Substitutions in a minibinder against an anti-sigma factor antagonist

The target was an anti-sigma factor antagonist from Streptosporangiaceae.

Target sequence: MAELHISTEPITSDAGDGGSSGSLGVVTVRGTLDFITHEAASELFDKAFAQYGPHLVMDLLGLDFLDSRATGLLVSCWKRALDEGGWLALVAVEKGAARALWITGLASHVPVFPTVEAALAAAPPRAPQ

Starting binder sequence: HEEEEDEEEEEELKEIIEFLKEFIEFIKELLKEADPEDPKEKEILKKLLEDAEEQLEKFMEEFEEVVREMRRQ

The predicted pose of the binder on its target:
């Protein structure tokens, strides 16, 4: 049975209720992201966008497998981030389960970083408004 | 030997080519469903599709070169 585990954590300041303005979500994906798990992943990504706005870092280092349809789901997430005025970055390495990012050319469009720390350092500043 | 490496590379390239064909079809479906009131997002998908199709052509050329090398052996 294919297993998929997704968890999301906010990156917020240490101000009171965690400072909602300028937040960013880190979505950690582990296991198999494919045709079988695709719908569950889509629902969880939708929740992450709803909770943290359109600024997400998706950590794919824990993936075991990624098929072509699930790679398309990542395209949909990227499109949504842009449509909502946000930013999507992926955390992956070329010799891992997410090598499809480079095979498809997607890595030339979506920012890809080797670590969550690098992605967070590159995240755009979010002006208070 | 080199012959075994060429056969392994051939199979890997076939898998990559099939992956890309499926991905391209998915992106084409996204383009059909794209919001016509958002031309910027549609343009982004078109650029991604162009890059994916270019990647497919690249890997198909590599596949043909591997086949030609196997014929010369």
């Amino acid at each position: 049975m294919a297993e998929l585990h997704i968890s999301t954590e906010p990156i917020t300041s240490d101000a009171g209720d965690g400072g909602s303005s300028g937040s960013l979500g880190v979505v950690t994906v582990r296991g198999t992201l494919d045709f079988i798990t695709h719908e569950a992943a889509s629902e969880l990504f939708d929740k992450a966008f709803a909770q943290y706005g359109p600024h997400l870092v998706m950590d794919l280092l824990g993936l075991d497998f990624l098929d072509s349809r699930a790679t398309g789901l990542l395209v949909s997430c990227w499109k949504r981030a842009l449509d909502e005025g946000g930013w999507l970055a992926l955390v992956a390495v070329e010799k891992g389960a997410a090598r499809a990012l480079w095979i498809t050319g997607l890595a030339s469009h979506v920012p890809v970083f080797p670590t969550v720390e690098a992605a967070l350092a590159a995240a755009p500043p979010r002006a208070p408004q | 030997h080199e012959e075994e490496e060429d056969e392994e590379e051939e199979e890997e390239l076939k898998e990559i080519i099939e992956f890309l064909k499926e991905f391209i079809e998915f992106i084409k479906e996204l383009l059909k469903e794209a919001d016509p009131e958002d031309p910027k997002e549609k343009e982004i998908l078109k650029k991604l599709l162009e890059d994916a199709e270019e990647q497919l052509e690249k890997f198909m050329e590599e596949f043909e070169e591997v086949v030609r090398e196997m014929r010369r052996q």

All structures and binding effects described here came from computation, not measurement.

1. The binder with L48->F/D51->N was a weaker predicted hit than the running best, the starting design. In the binder's second helix, L48 had rested against target V75 and L106, and the larger phenylalanine also reached W78 and H109. However, N51 lost the aspartate's hydrogen bond to target H109, and binder Q55 came away from target I103. These losses may have outweighed the added hydrophobic contact, and neither substitution was kept.

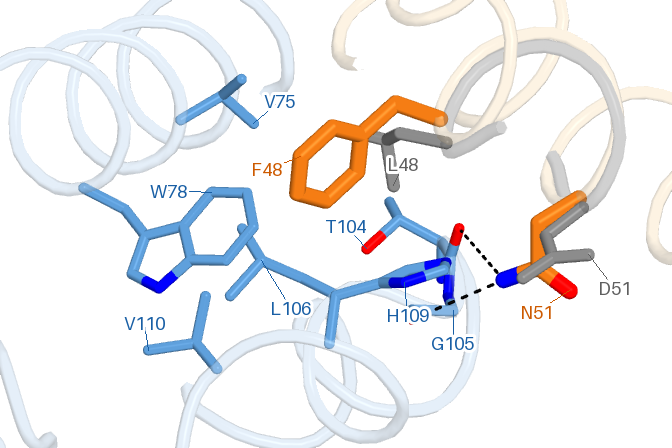
L48->F/D51->N near target V75, W78, L106 and H109, with old side chains in gray, new ones in orange and target residues in blue. The close-ups each come from a single predicted structure, whose polar contacts are dashed; the description keeps to bonds found in a majority of the models.

2. With F23->L/D38->S, the binder was predicted to grip the target far worse. F23, in the first helix, had covered target T71, G72, V75 and T104, while loop residue D38 lay near the like-charged target D83. The variant could not be placed reliably. Since serine should have eased the repulsion, loss of the broad ring was the likelier cause.

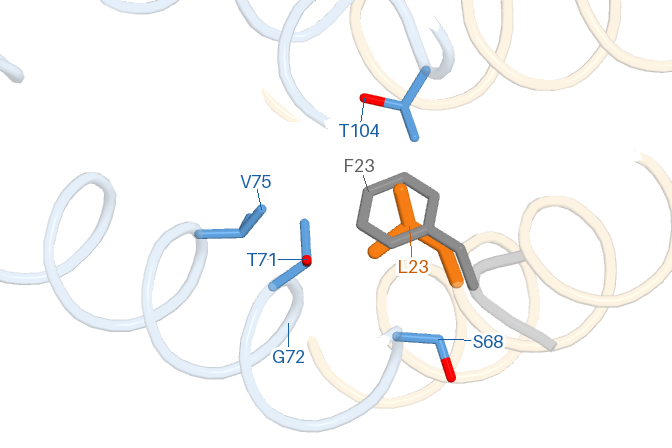
F23->L beside target T71, G72, V75 and T104.

3. Following I44->L/Q55->L, the binder was expected to bind much more weakly. In the second helix, I44 had leaned on target W78, and Q55 had hydrogen-bonded to the backbone of target W102 and I103. No dependable complex emerged. Leucine cannot make those bonds, which made position 55 the more plausible source of the decline.

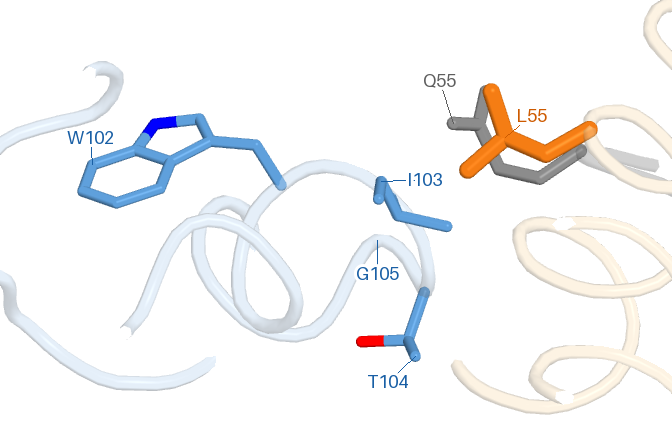
Q55->L beside target W102, I103, T104 and G105.

4. The predicted verdict on I16->V/L45->A was detrimental. In the first helix, V16 preserved the isoleucine's contact with target I103. In the second, A45 no longer reached target K79, against which leucine had packed. Binder D51 gained some packing against target H109, but trimming two hydrophobic side chains apparently cost more.

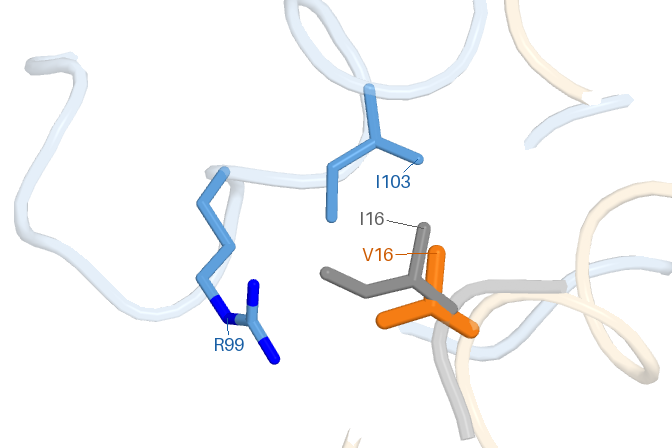
I16->V beside target R99 and I103.

5. The binder with F23->I/D38->L was a far weaker predicted hit than the running best. I23 retained target T71 and T104 but lost G72 and V75, while L38 replaced the repulsion with packing against target D83. Binder I27 also lost target V75, and binder Q55 lost its bond to target W102 and its packing on I103. These wider losses suggested that the ring at position 23 helped seat both helices.

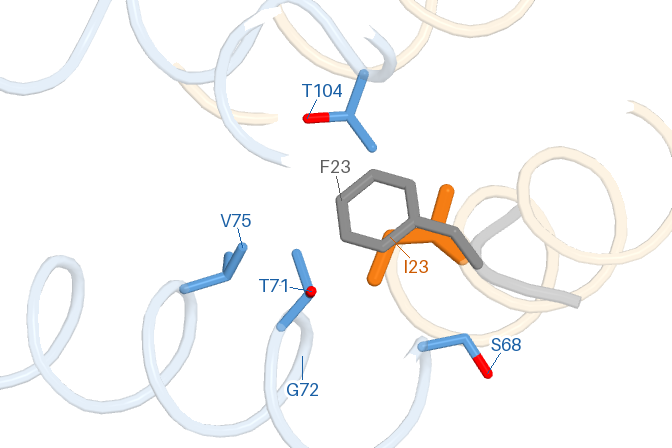
F23->I among target T71, G72, V75 and T104.

6. With E10->K/D51->T, the binder was predicted to grip the target better, and this design became the running best. Position 10, in the first helix, made no lasting target contact with either side chain. T51 preserved the hydrogen bond to target H109 and added packing against G105 and H109. Threonine offers both a hydroxyl and a methyl group, which plausibly suited this partly polar site, although the charge reversal at position 10 could also have contributed.

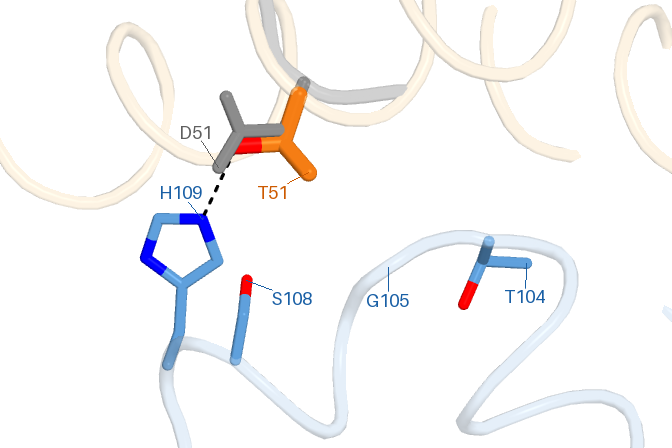
D51->T near target G105, S108 and H109.

7. Following L20->Y/L45->F, the binder was expected to bind far more weakly. L20, in the first helix, had fitted against target I103 and T104, whereas L45 only grazed target V75 in the running best. The variant had no trustworthy binding geometry. Either ring may have been too bulky for the space a leucine had occupied.

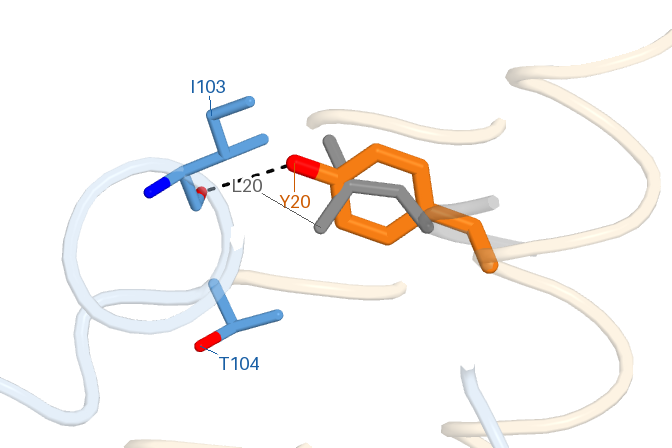
L20->Y beside target I103 and T104.

8. For E22->T/F23->Q, the computed verdict was strongly detrimental. In the first helix, E22 had hydrogen-bonded to target S68, and F23 had covered the patch around target V75 and T104. No convincing complex was obtained. Threonine may have been too short to reach S68, and glutamine offered a polar amide where a hydrophobic ring had lain.

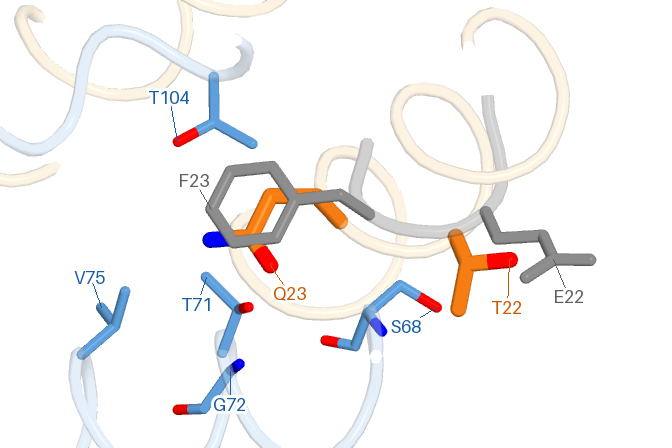
E22->T/F23->Q near target S68, T71, G72, V75 and T104.

9. The binder with F23->R/F26->I was a much weaker predicted hit than the running best. Both phenylalanines, a helical turn apart, had lain over target G72, where the absence of a side chain leaves room for a ring. The variant's placement was uncertain, but burying a charged arginine at position 23 would probably have been costly.

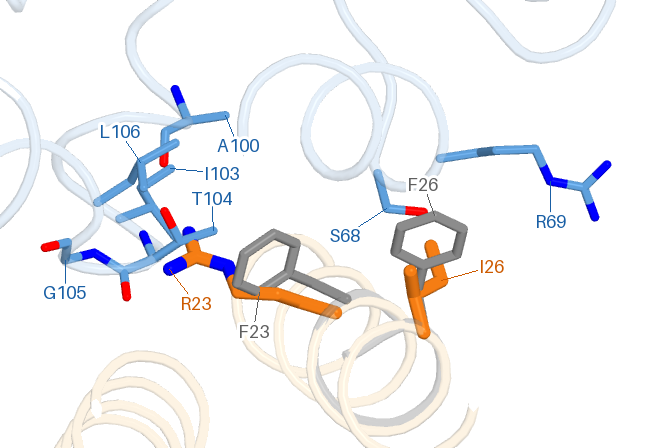
F23->R/F26->I laid onto the earlier design's pose, with target S68, R69, I103 and T104.

10. With L20->H/E22->M, the binder was predicted to grip the target far worse. Histidine replaced the leucine that met target I103 and T104, and methionine removed the carboxylate that bonded to target S68. The complex could not be modelled with confidence. Like design 7, this hinted that position 20 disfavored rings, though the lost hydrogen bond was another possible cause.

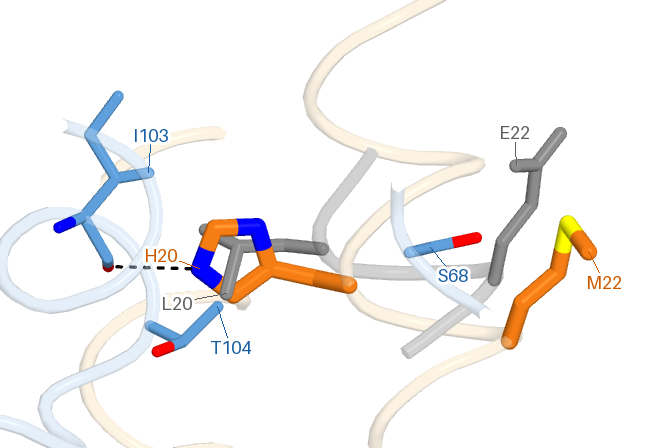
L20->H/E22->M near target S68, I103 and T104.

11. Following L20->V/F23->Y, the binder was expected to bind more strongly, and both substitutions entered the running best. V20 kept target I103 but released T104, while Y23 held target T71, V75 and T104 without packing on G72. Binder L48 gained contact with target W78. Tyrosine preserved the six-membered ring, and the smaller valine may have made room for it, but their effects were not separated.

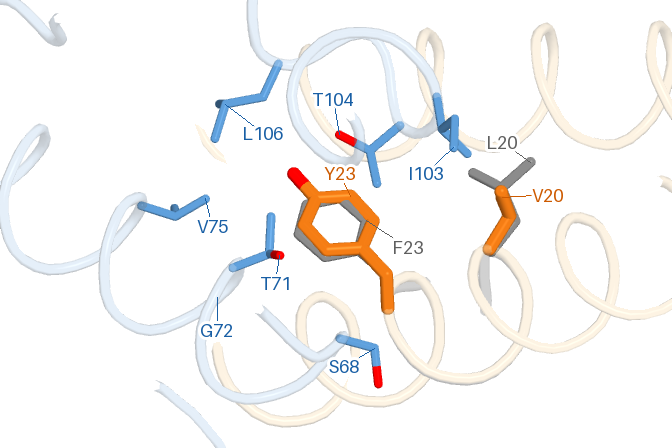
L20->V/F23->Y among target T71, V75, I103 and T104.

12. The predicted verdict on I16->Y/Q55->V was strongly detrimental. Y16 still met target I103, as isoleucine had. V55 lost the glutamine's hydrogen bonds to the backbone of target W102 and I103, and only skimmed I103, T104 and G105. As in design 3, a shorter, nonpolar side chain seemed ill suited to this exposed backbone, although the bulk of Y16 may also have mattered.

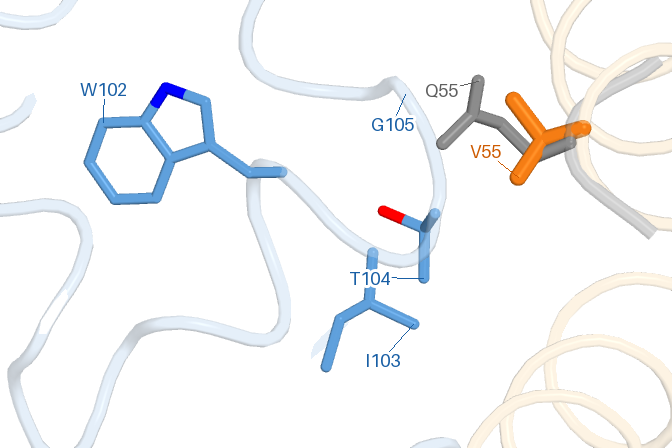
Q55->V beside target W102, I103, T104 and G105.

13. The binder with F26->V/L30->M was a stronger predicted hit than the running best and replaced it. In the first helix, F26 had packed against target R69 and G72, which V26 merely brushed. Conversely, L30 had hardly reached the target, whereas M30 settled against its V75 and S76. The longer, flexible methionine may have more than repaid the lost packing, and the ring at position 26 appeared dispensable in this pairing.

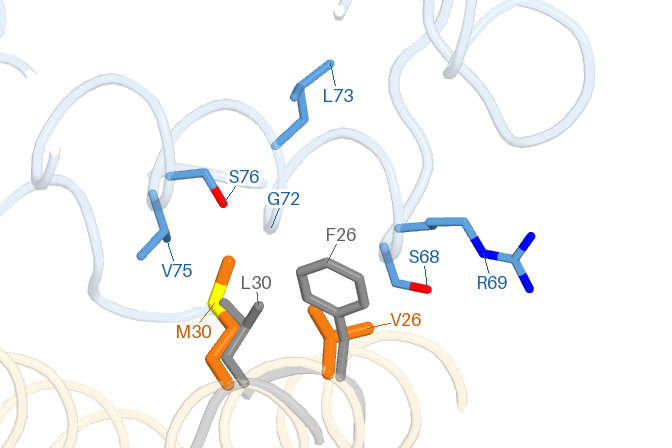
F26->V/L30->M near target R69, G72, V75 and S76.

14. With Y23->S/D38->R, the binder was predicted to grip the target far worse. R38 turned the repulsion with target D83 into a salt bridge. However, S23 made only glancing contact with target S68, T71 and T104, and both it and binder I27 were out of contact with target V75. An ion pair in the loop apparently could not make up for the space left by the ring.

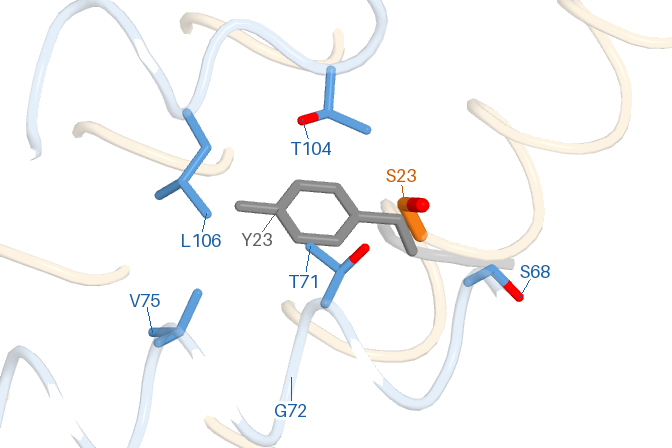
Y23->S among target S68, T71, V75 and T104.

15. Following Y23->H/M30->H, the binder was expected to bind much more weakly. H23 hydrogen-bonded to target T71 and packed on T71, T104 and L106, while H30 touched target S76 and bonded to K79. Binder F19 also gained target T71. Yet binder positions 23, 27 and 30 all lost target V75, suggesting that the new polar contacts were a poor exchange for covering this hydrophobic residue.

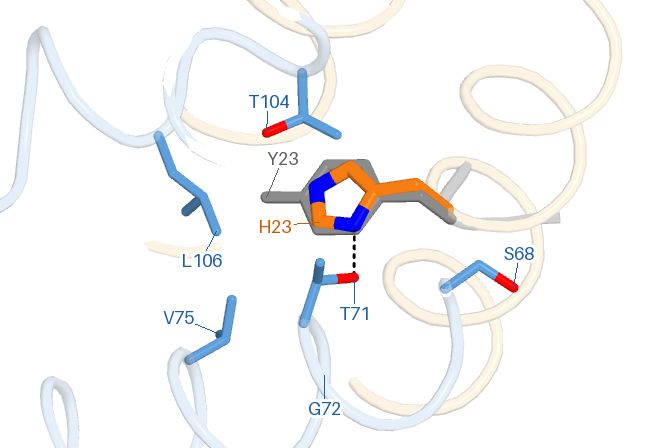
Y23->H among target T71, V75, T104 and L106.

16. For Q55->K/F59->H, the computed verdict was inconsequential, and the running best was retained. K55 still lay along target T104 and G105 but lost the backbone bonds to W102 and I103. One turn along the second helix, H59 kept the phenylalanine's packing on target I103 and added a bond to its backbone. That bond, or lysine's long reach, may explain why this design tolerated the loss of glutamine when designs 3 and 12 did not.

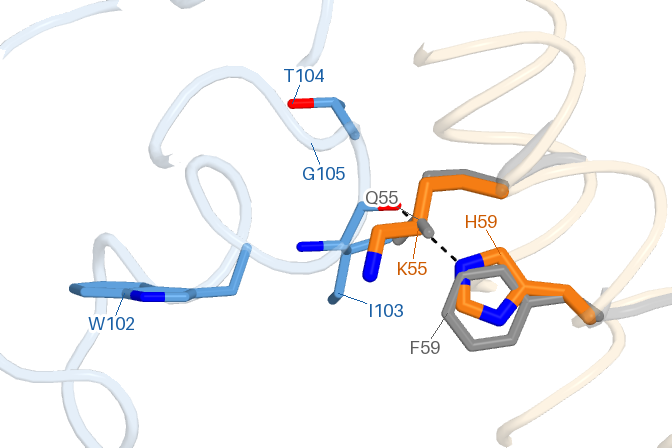
Q55->K/F59->H beside target W102, I103, T104 and G105.

17. The binder with E18->A/I44->L was a predicted hit comparable to the running best, and was not carried forward. Position 18, in the first helix, had no stable target contact before or after, and L44 met target W78 as isoleucine had. This tolerance, though seen in a different background, pointed to Q55->L as the main liability in design 3.

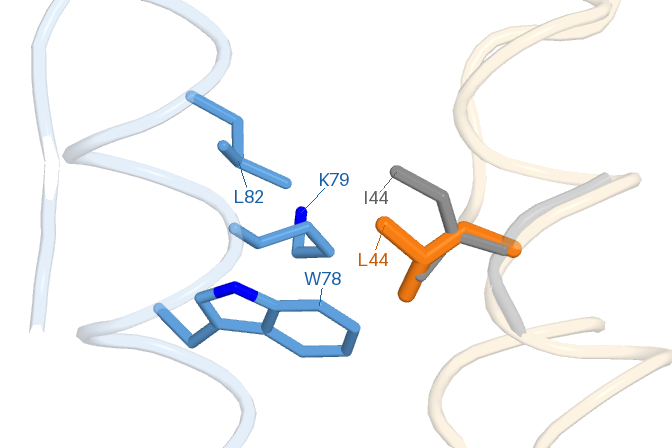
I44->L beside target W78, K79 and L82.

The best binder overall was design 13, which combined E10->K/L20->V/F23->Y/F26->V/L30->M/D51->T. It was predicted to bind far better than the starting design, and its interface was modelled with confidence.

Final binder sequence: HEEEEDEEEKEELKEIIEFVKEYIEVIKEMLKEADPEDPKEKEILKKLLETAEEQLEKFMEEFEEVVREMRRQ

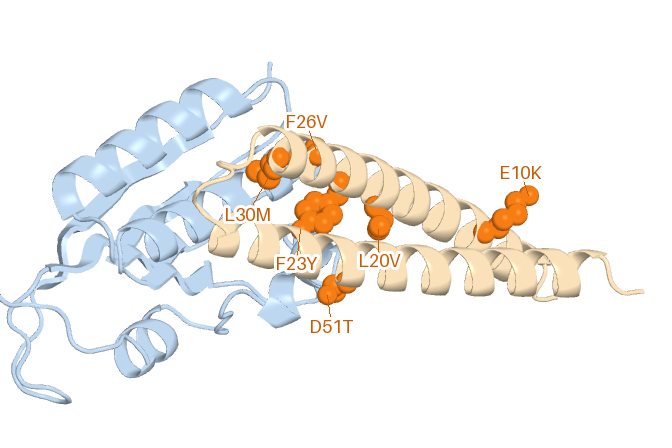
The final complex, with the target in pale blue, the binder in pale orange and side chains that differ from the start as orange spheres.

Because substitutions were made in pairs, the preferences of individual positions remained inferences. Most consistently, the predictions favored phenylalanine or tyrosine at binder position 23, against target T71, V75 and T104. They also favored keeping target V75 covered by hydrophobic side chains, here binder I27, M30 and L48. Compact aliphatic residues at binder positions 16 and 20 suited target I103, alongside F59, while binder F19 spanned target D67, S68, A100 and T104. Isoleucine or leucine at position 44 served for target W78, and binder L45 rested on target K79.

Around this core, the predictions favored threonine at binder position 51 for target H109, and a hydrogen-bond donor for the target backbone near I103, supplied by binder Q55 or perhaps H59. The best design also kept binder E22 bonded to target S68 and binder E41 paired with target K79. The predictions argued against aliphatic, small polar, amide, charged or histidine side chains at position 23, rings at position 20, and leucine or valine at position 55. Relieving the repulsion between binder D38 and target D83 never offset the loss of the six-membered ring at position 23, and its value alone remained untested.